Client: The target is a cupin domain-containing protein: MHITDCRQGRYGRVMDGSLLAEVLHPERAGMPAFGCSIARAIVREGEATLPHRLRKSAEVYYILAGAGIMHLGSASAAVRADMLVYIPPGTVQWIENTGTGDLVFLCIVDPSWQPADEELIG
The starting binder is a nanobody: EVQLLESGGGEVQPGGSLRLSCAASGFTISSYAMSWYRQAPGKQREWVSTILLRGKTVYAESVKGRFTISRDNAKNTLYLQMSSLRAEDTAVYYCAALKVRNARRPVDDEANYDYWGQGTLVTVKP

A model of the two together, with the target as the first chain:
Amino acid sequence: MHITDCRQGRYGRVMDGSLLAEVLHPERAGMPAFGCSIARAIVREGEATLPHRLRKSAEVYYILAGAGIMHLGSASAAVRADMLVYIPPGTVQWIENTGTGDLVFLCIVDPSWQPADEELIG
Amino acid sequence: EVQLLESGGGEVQPGGSLRLSCAASGFTISSYAMSWYRQAPGKQREWVSTILLRGKTVYAESVKGRFTISRDNAKNTLYLQMSSLRAEDTAVYYCAALKVRNARRPVDDEANYDYWGQGTLVTVKP
Repeated sequence: MHITDCRQGRYGRVMDGSLLAEVLHPERAGMPAFGCSIARAIVREGEATLPHRLRKSAEVYYILAGAGIMHLGSASAAVRADMLVYIPPGTVQWIENTGTGDLVFLCIVDPSWQPADEELIG
Repeated sequence: EVQLLESGGGEVQPGGSLRLSCAASGFTISSYAMSWYRQAPGKQREWVSTILLRGKTVYAESVKGRFTISRDNAKNTLYLQMSSLRAEDTAVYYCAALKVRNARRPVDDEANYDYWGQGTLVTVKP
């Protein structure tokens, strides 16, 4: 049985400016076999992530709490809790917290996230 | 040869201000995530602040609103403006540089850093 309390994850401040914990990745020791990886991200009030993209993997954000604006390429849309955003491979992405309190979301990456697949645009 | 050289430390009264500088040589700071860390006597070194690519800044909660990180790319110099100083801010302050690789590399994990300065002491009187 594999159960994780994702609020208790190892959160770090990462290069896109968010707080992030990787909560499932099939290539980490002790993890179950799975095709995707999952991270839980926090964007503080008044902050935003830096633009970045995944070359080969698709990504899904599932919003757990808060409100913000999602940016995909030149398009943007408001997001709030219980919304899902599909991010195609190769698409420049960033998200901003426009609400009060934390913007919290899952980052589901398929195939699982790899360092070489990600490009930080700036 | 890569070097990071901190300066500007000293003794200050509570509520006071100091500006720390970190002169970099042997590499270009604009290509790196540049950070300040601090270590109080008998404690672990802790992350203070980072300036990321394109000037985005992030702060530890304990210093947010009181400290401002900045850089001057032409002078290849990192700064930390500290204000509203408290006794708990007493520490040796270190400049550190981390190569940019991907969006998920933690800046608040000292083990990731490529270069470190020697530190400059800040003392806030009780």
Where do they meet?

Consultant: Mainly along the binder's CDR3, where A103, R105 and V107 form backbone hydrogen bonds with target R13, M15 and D16. Binder R104 makes a salt bridge with target E59, several nonpolar side chains surround target M15, and CDR2 reaches target L50 and G122. Numbering is sequential along each chain, without an antibody scheme. All structures and outcomes here are computed predictions, not measurements.

Client: The first trial is R105->F/V107->R. What happens?

Consultant: It ranks far worse than the starting design, our baseline. Originally, the backbones of binder R105 and V107 pair with target M15 and R13, respectively. The variant cannot be placed reliably, so its contacts are unknown. An arginine beside target R13 might be repelled, but either substitution could be responsible.

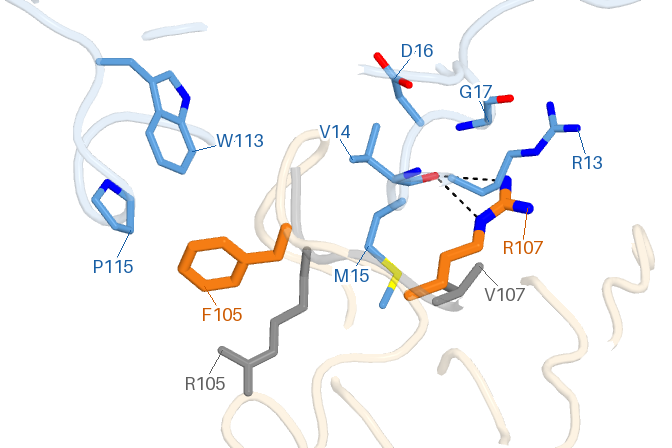
R105->F/V107->R near target R13, M15 and W113, with old side chains gray, new ones orange and target residues blue. These views use one predicted model apiece and draw its polar contacts as dashes; the discussion ignores those that don't recur across predictions.

Client: What about R104->N/V107->Q?

Consultant: The pair scores far below the baseline, with no dependable pose. Binder R104 normally lies against target L20 and W113 while pairing with E59. Asparagine lacks that reach and charge, and glutamine makes the valine's spot against target R13 polar. Their effects cannot be separated.

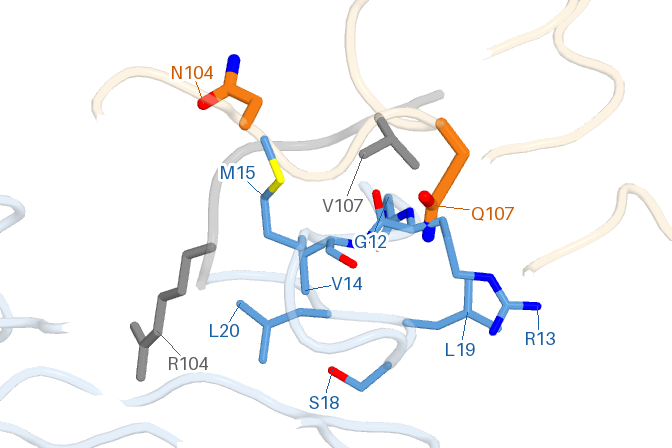
R104->N/V107->Q laid onto the earlier design's pose, beside target R13, V14, M15 and L20.

Client: And R54->Q, in CDR2?

Consultant: It ranks about level, so the baseline stays. Like arginine, glutamine touches target G122 and hydrogen bonds to its backbone, and it adds a bond to the backbone of target I121. Elsewhere, binder N102 loses contact with target E118, and binder A103 stops packing against target D16. The charge at position 54 seems dispensable.

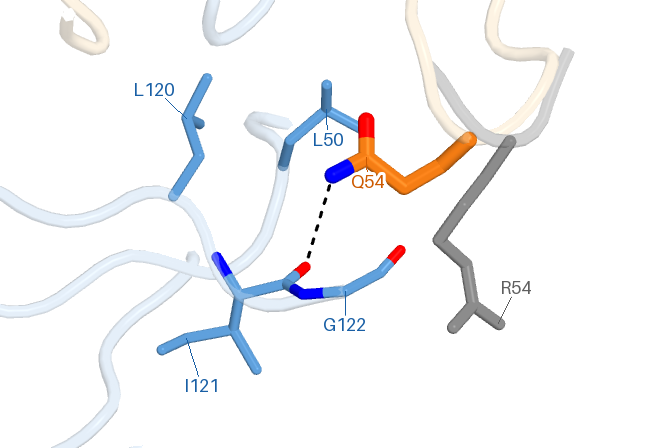
R54->Q with target L50, L120, I121 and G122.

Client: How does D108->W fare?

Consultant: It is predicted to destabilize the complex greatly. Binder D108 sits against target G12 and R13 and hydrogen bonds to the latter's backbone. No trustworthy pose emerges for tryptophan, which may be too bulky here and cannot accept hydrogen bonds as a carboxylate does.

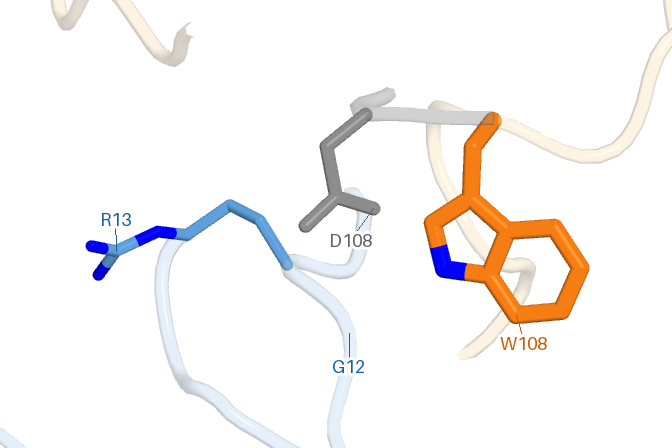
D108->W beside target G12 and R13.

Client: What does R54->Y/V58->W do?

Consultant: It ranks worse than the baseline. Binder R54 contacts target G122 and binder V58 contacts target R13, but with both aromatic the placement becomes uncertain. Crowding is plausible, though neither ring can be singled out.

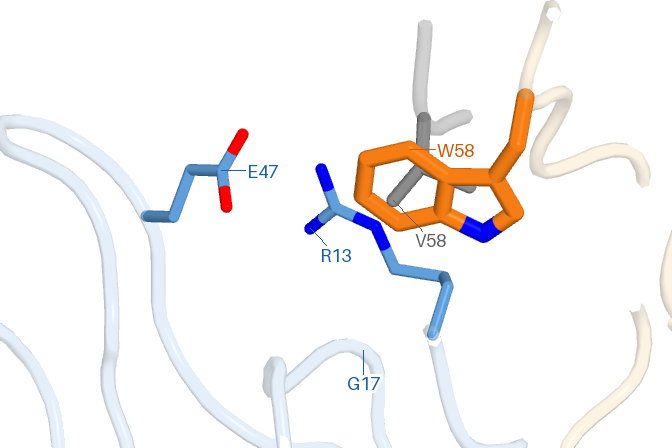
V58->W near target R13, G17 and E47.

Client: What about R104->H alone?

Consultant: This is predicted to diminish binding sharply, and the pose is unresolved. Histidine is shorter than arginine and mostly neutral, so it probably cannot replace the salt bridge to target E59.

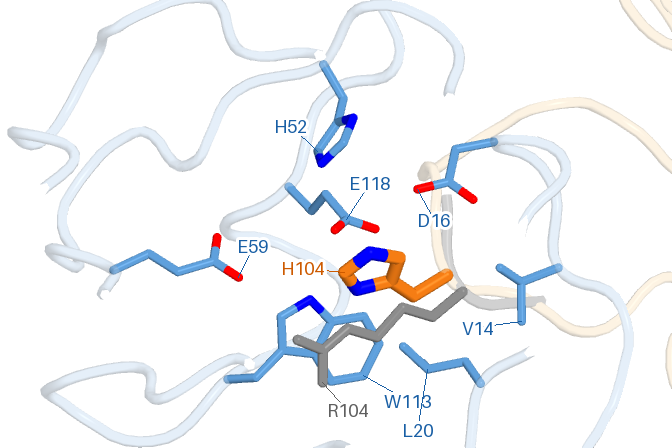
R104->H among target L20, H52, E59 and W113.

Client: And R104->V?

Consultant: Valine scores far below the baseline, again without a credible pose. It could in principle suit target L20 and W113, but it is short and offers target E59 no charge. Hydrophobicity alone appears insufficient.

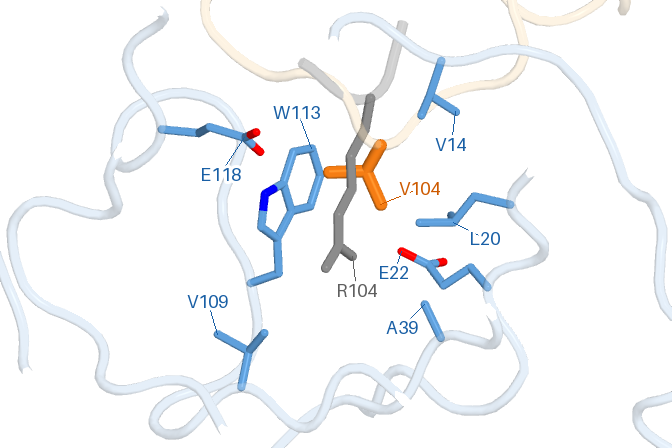
R104->V with target V14, L20, V109 and W113.

Client: How does L52->W compare?

Consultant: It ranks far worse. Binder L52 rests against target M15 and L50, a natural nonpolar match. The variant has no reliable placement, but a large, rigid ring may simply not fit where leucine does.

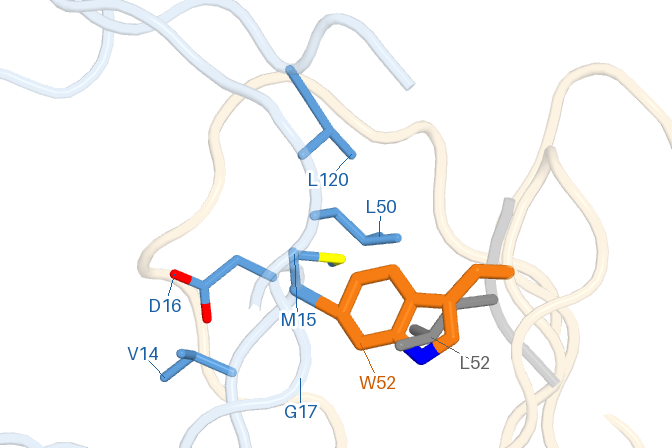
L52->W near target M15, G17 and L50.

Client: What comes of L98->R?

Consultant: Predicted binding is essentially unchanged, and leucine stays. Arginine still touches target M15, presumably through its hydrocarbon stem. Binder N102 trades packing for hydrogen bonds to the backbone of target P115 and E118. Meanwhile, binder K56 loses its bond to target A48 and nears the like-charged target R13. These shifts may offset one another.

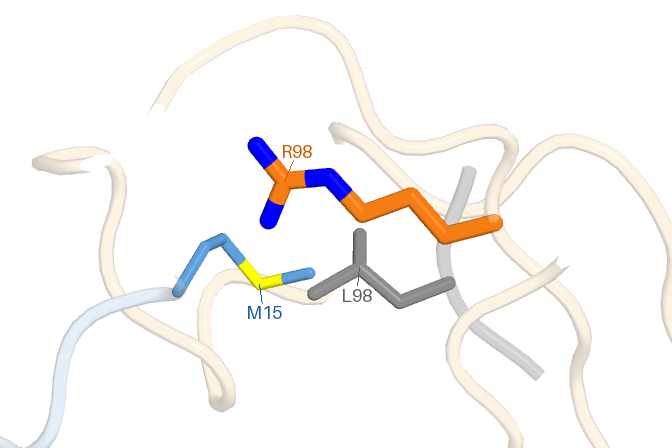
L98->R beside target M15.

Client: And V100->P?

Consultant: It scores far above the baseline and replaces it. Valine touches target M15 and L120. Proline keeps only the M15 contact, while binder L53 takes up target L120 and binder K56 loses its bond to target A48. These contacts do not explain so large a gain. Proline may favor a useful CDR3 shape, or valine may suit this loop poorly.

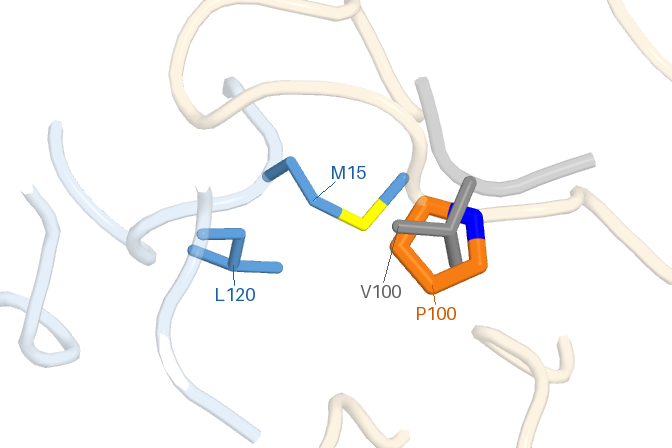
V100->P with target M15 and L120.

Client: On that baseline, what does V58->Q/R104->Y give?

Consultant: It is predicted to destabilize the complex severely, leaving the binder's position in doubt. Glutamine replaces the valine against target R13, and tyrosine cannot form arginine's salt bridge to target E59. That fits the other results at binder position 104, although V58->Q may contribute.

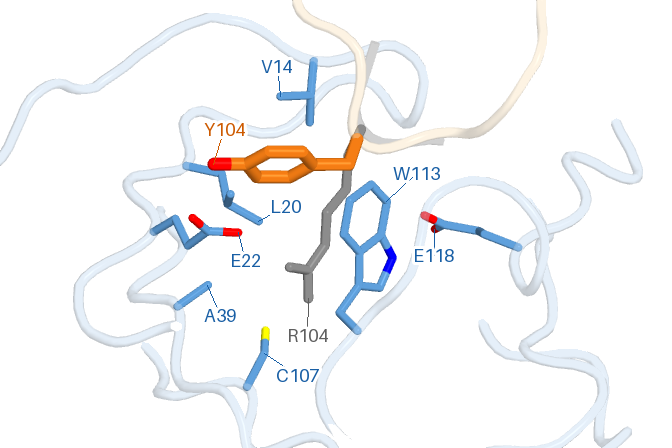
R104->Y among target L20, E22, W113 and E118.

Client: How about V107->I?

Consultant: The two score about the same, so valine remains. Both pair with the backbone of target R13 and lie against target R13 and M15. Isoleucine's extra carbon also reaches target V14, with no evident benefit.

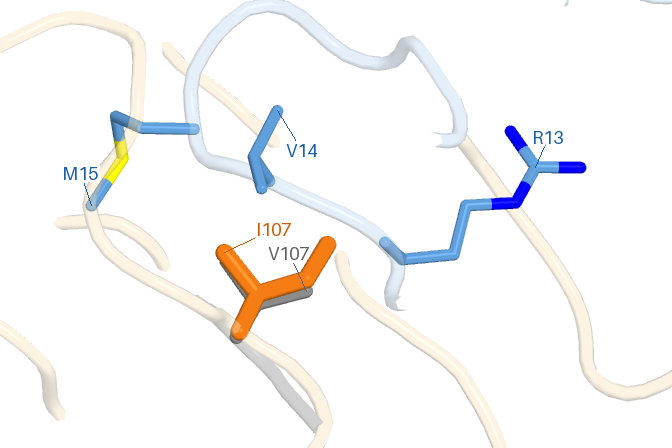
V107->I alongside target R13, V14 and M15.

Client: What happens with P106->R?

Consultant: It is predicted to boost binding and joins P100 in the baseline. Proline only grazes target R13 and V14, whereas arginine settles against target G12. Binder R54 also gains a hydrogen bond to the backbone of target I121, and binder A103 meets target L120. The new arginine lies near the similarly charged target R10, so a better seated loop is a likelier explanation than charge attraction.

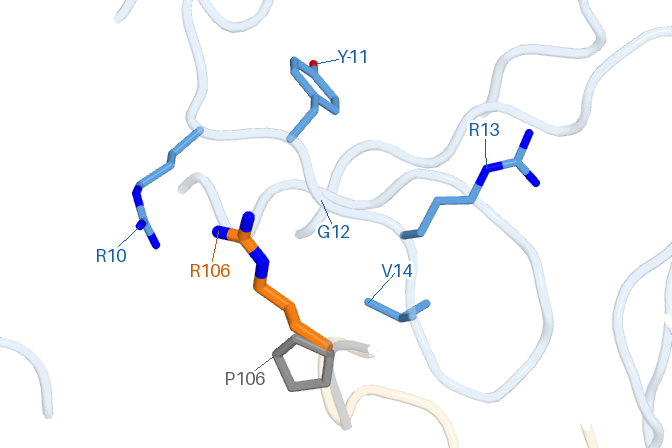
P106->R near target R10, G12, R13 and V14.

Client: And A103->R?

Consultant: It ranks far worse than the baseline. Alanine fits against target D16, H52, E118 and L120, with backbone bonds to target M15 and D16. Arginine adds salt bridges to target D16, E59 and E118 and a hydrogen bond to target H52, but loses the backbone bond to D16. Binder R104 also switches from target E59 to E22 and loses its backbone bond to target E118. The new bridges apparently cannot repay disturbing that arrangement.

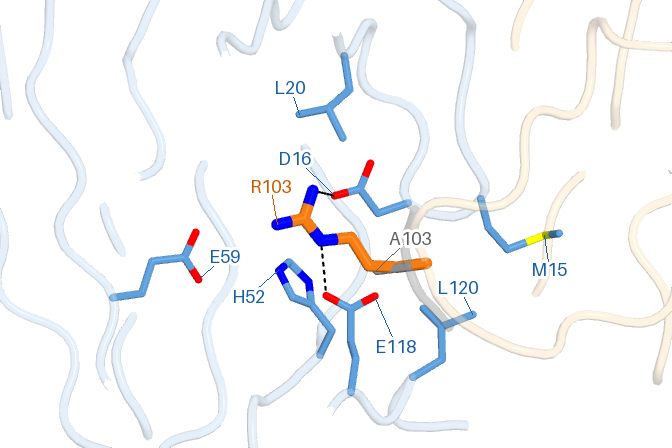
A103->R among target D16, H52, E59 and E118.

Client: What does P100->F/R105->Q do?

Consultant: Together they are predicted to stabilize the complex, and both are kept. Binder F100 retains proline's contact with target M15 and also reaches target L120. Binder Q105 preserves arginine's backbone bond with target M15 and now packs against that residue too. Fuller coverage of this nonpolar patch may explain the gain, but neither substitution can take the credit alone.

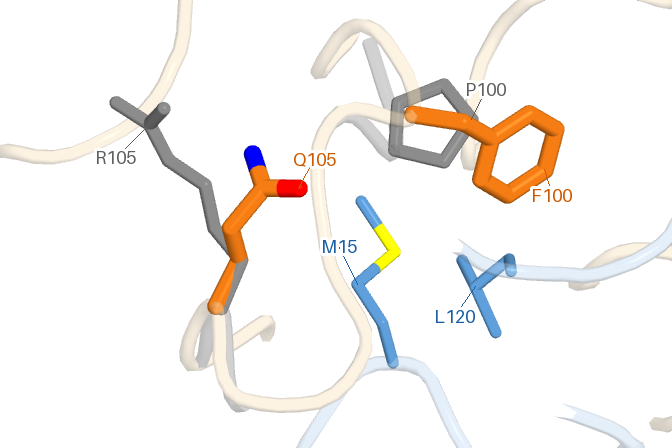
P100->F/R105->Q with target M15 and L120.

Client: Which design is best overall?

Consultant: The one carrying V100->F/R105->Q/P106->R, which ranks far better than the start and has a confidently predicted interface: EVQLLESGGGEVQPGGSLRLSCAASGFTISSYAMSWYRQAPGKQREWVSTILLRGKTVYAESVKGRFTISRDNAKNTLYLQMSSLRAEDTAVYYCAALKFRNARQRVDDEANYDYWGQGTLVTVKP

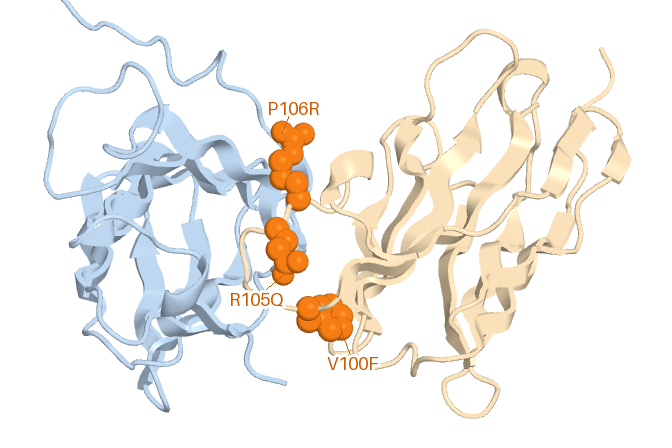
The whole final complex, with the target pale blue, the binder pale orange and the side chains changed by V100->F/R105->Q/P106->R as orange spheres.

Client: So what does this target want from a binder?

Consultant: The predictions favor a CDR3 whose backbone at positions 103, 105 and 107 pairs with target R13, M15 and D16. They favor a small alanine at 103, next to an arginine at 104 that spans target L20 and W113 and pairs with E59. Valine or isoleucine suits binder position 107, and aspartate suits 108.

Around target M15 and L120, they favor nonpolar cover from binder A33, L52, L53, L98 and position 100. There, proline outranks valine, and phenylalanine combined with Q105 does better still. Arginine is preferred over proline at binder position 106, while 54 tolerates glutamine and 98 tolerates arginine.

They argue against replacing binder R104, placing arginine at 103, or putting tryptophan at 52 or 108. Polar residues at 107 and changes at 58 also look risky, though they appear only in pairs. Above all, they favor preserving the backbone pairing and the bridge from binder R104 to target E59 over adding contacts that disturb them.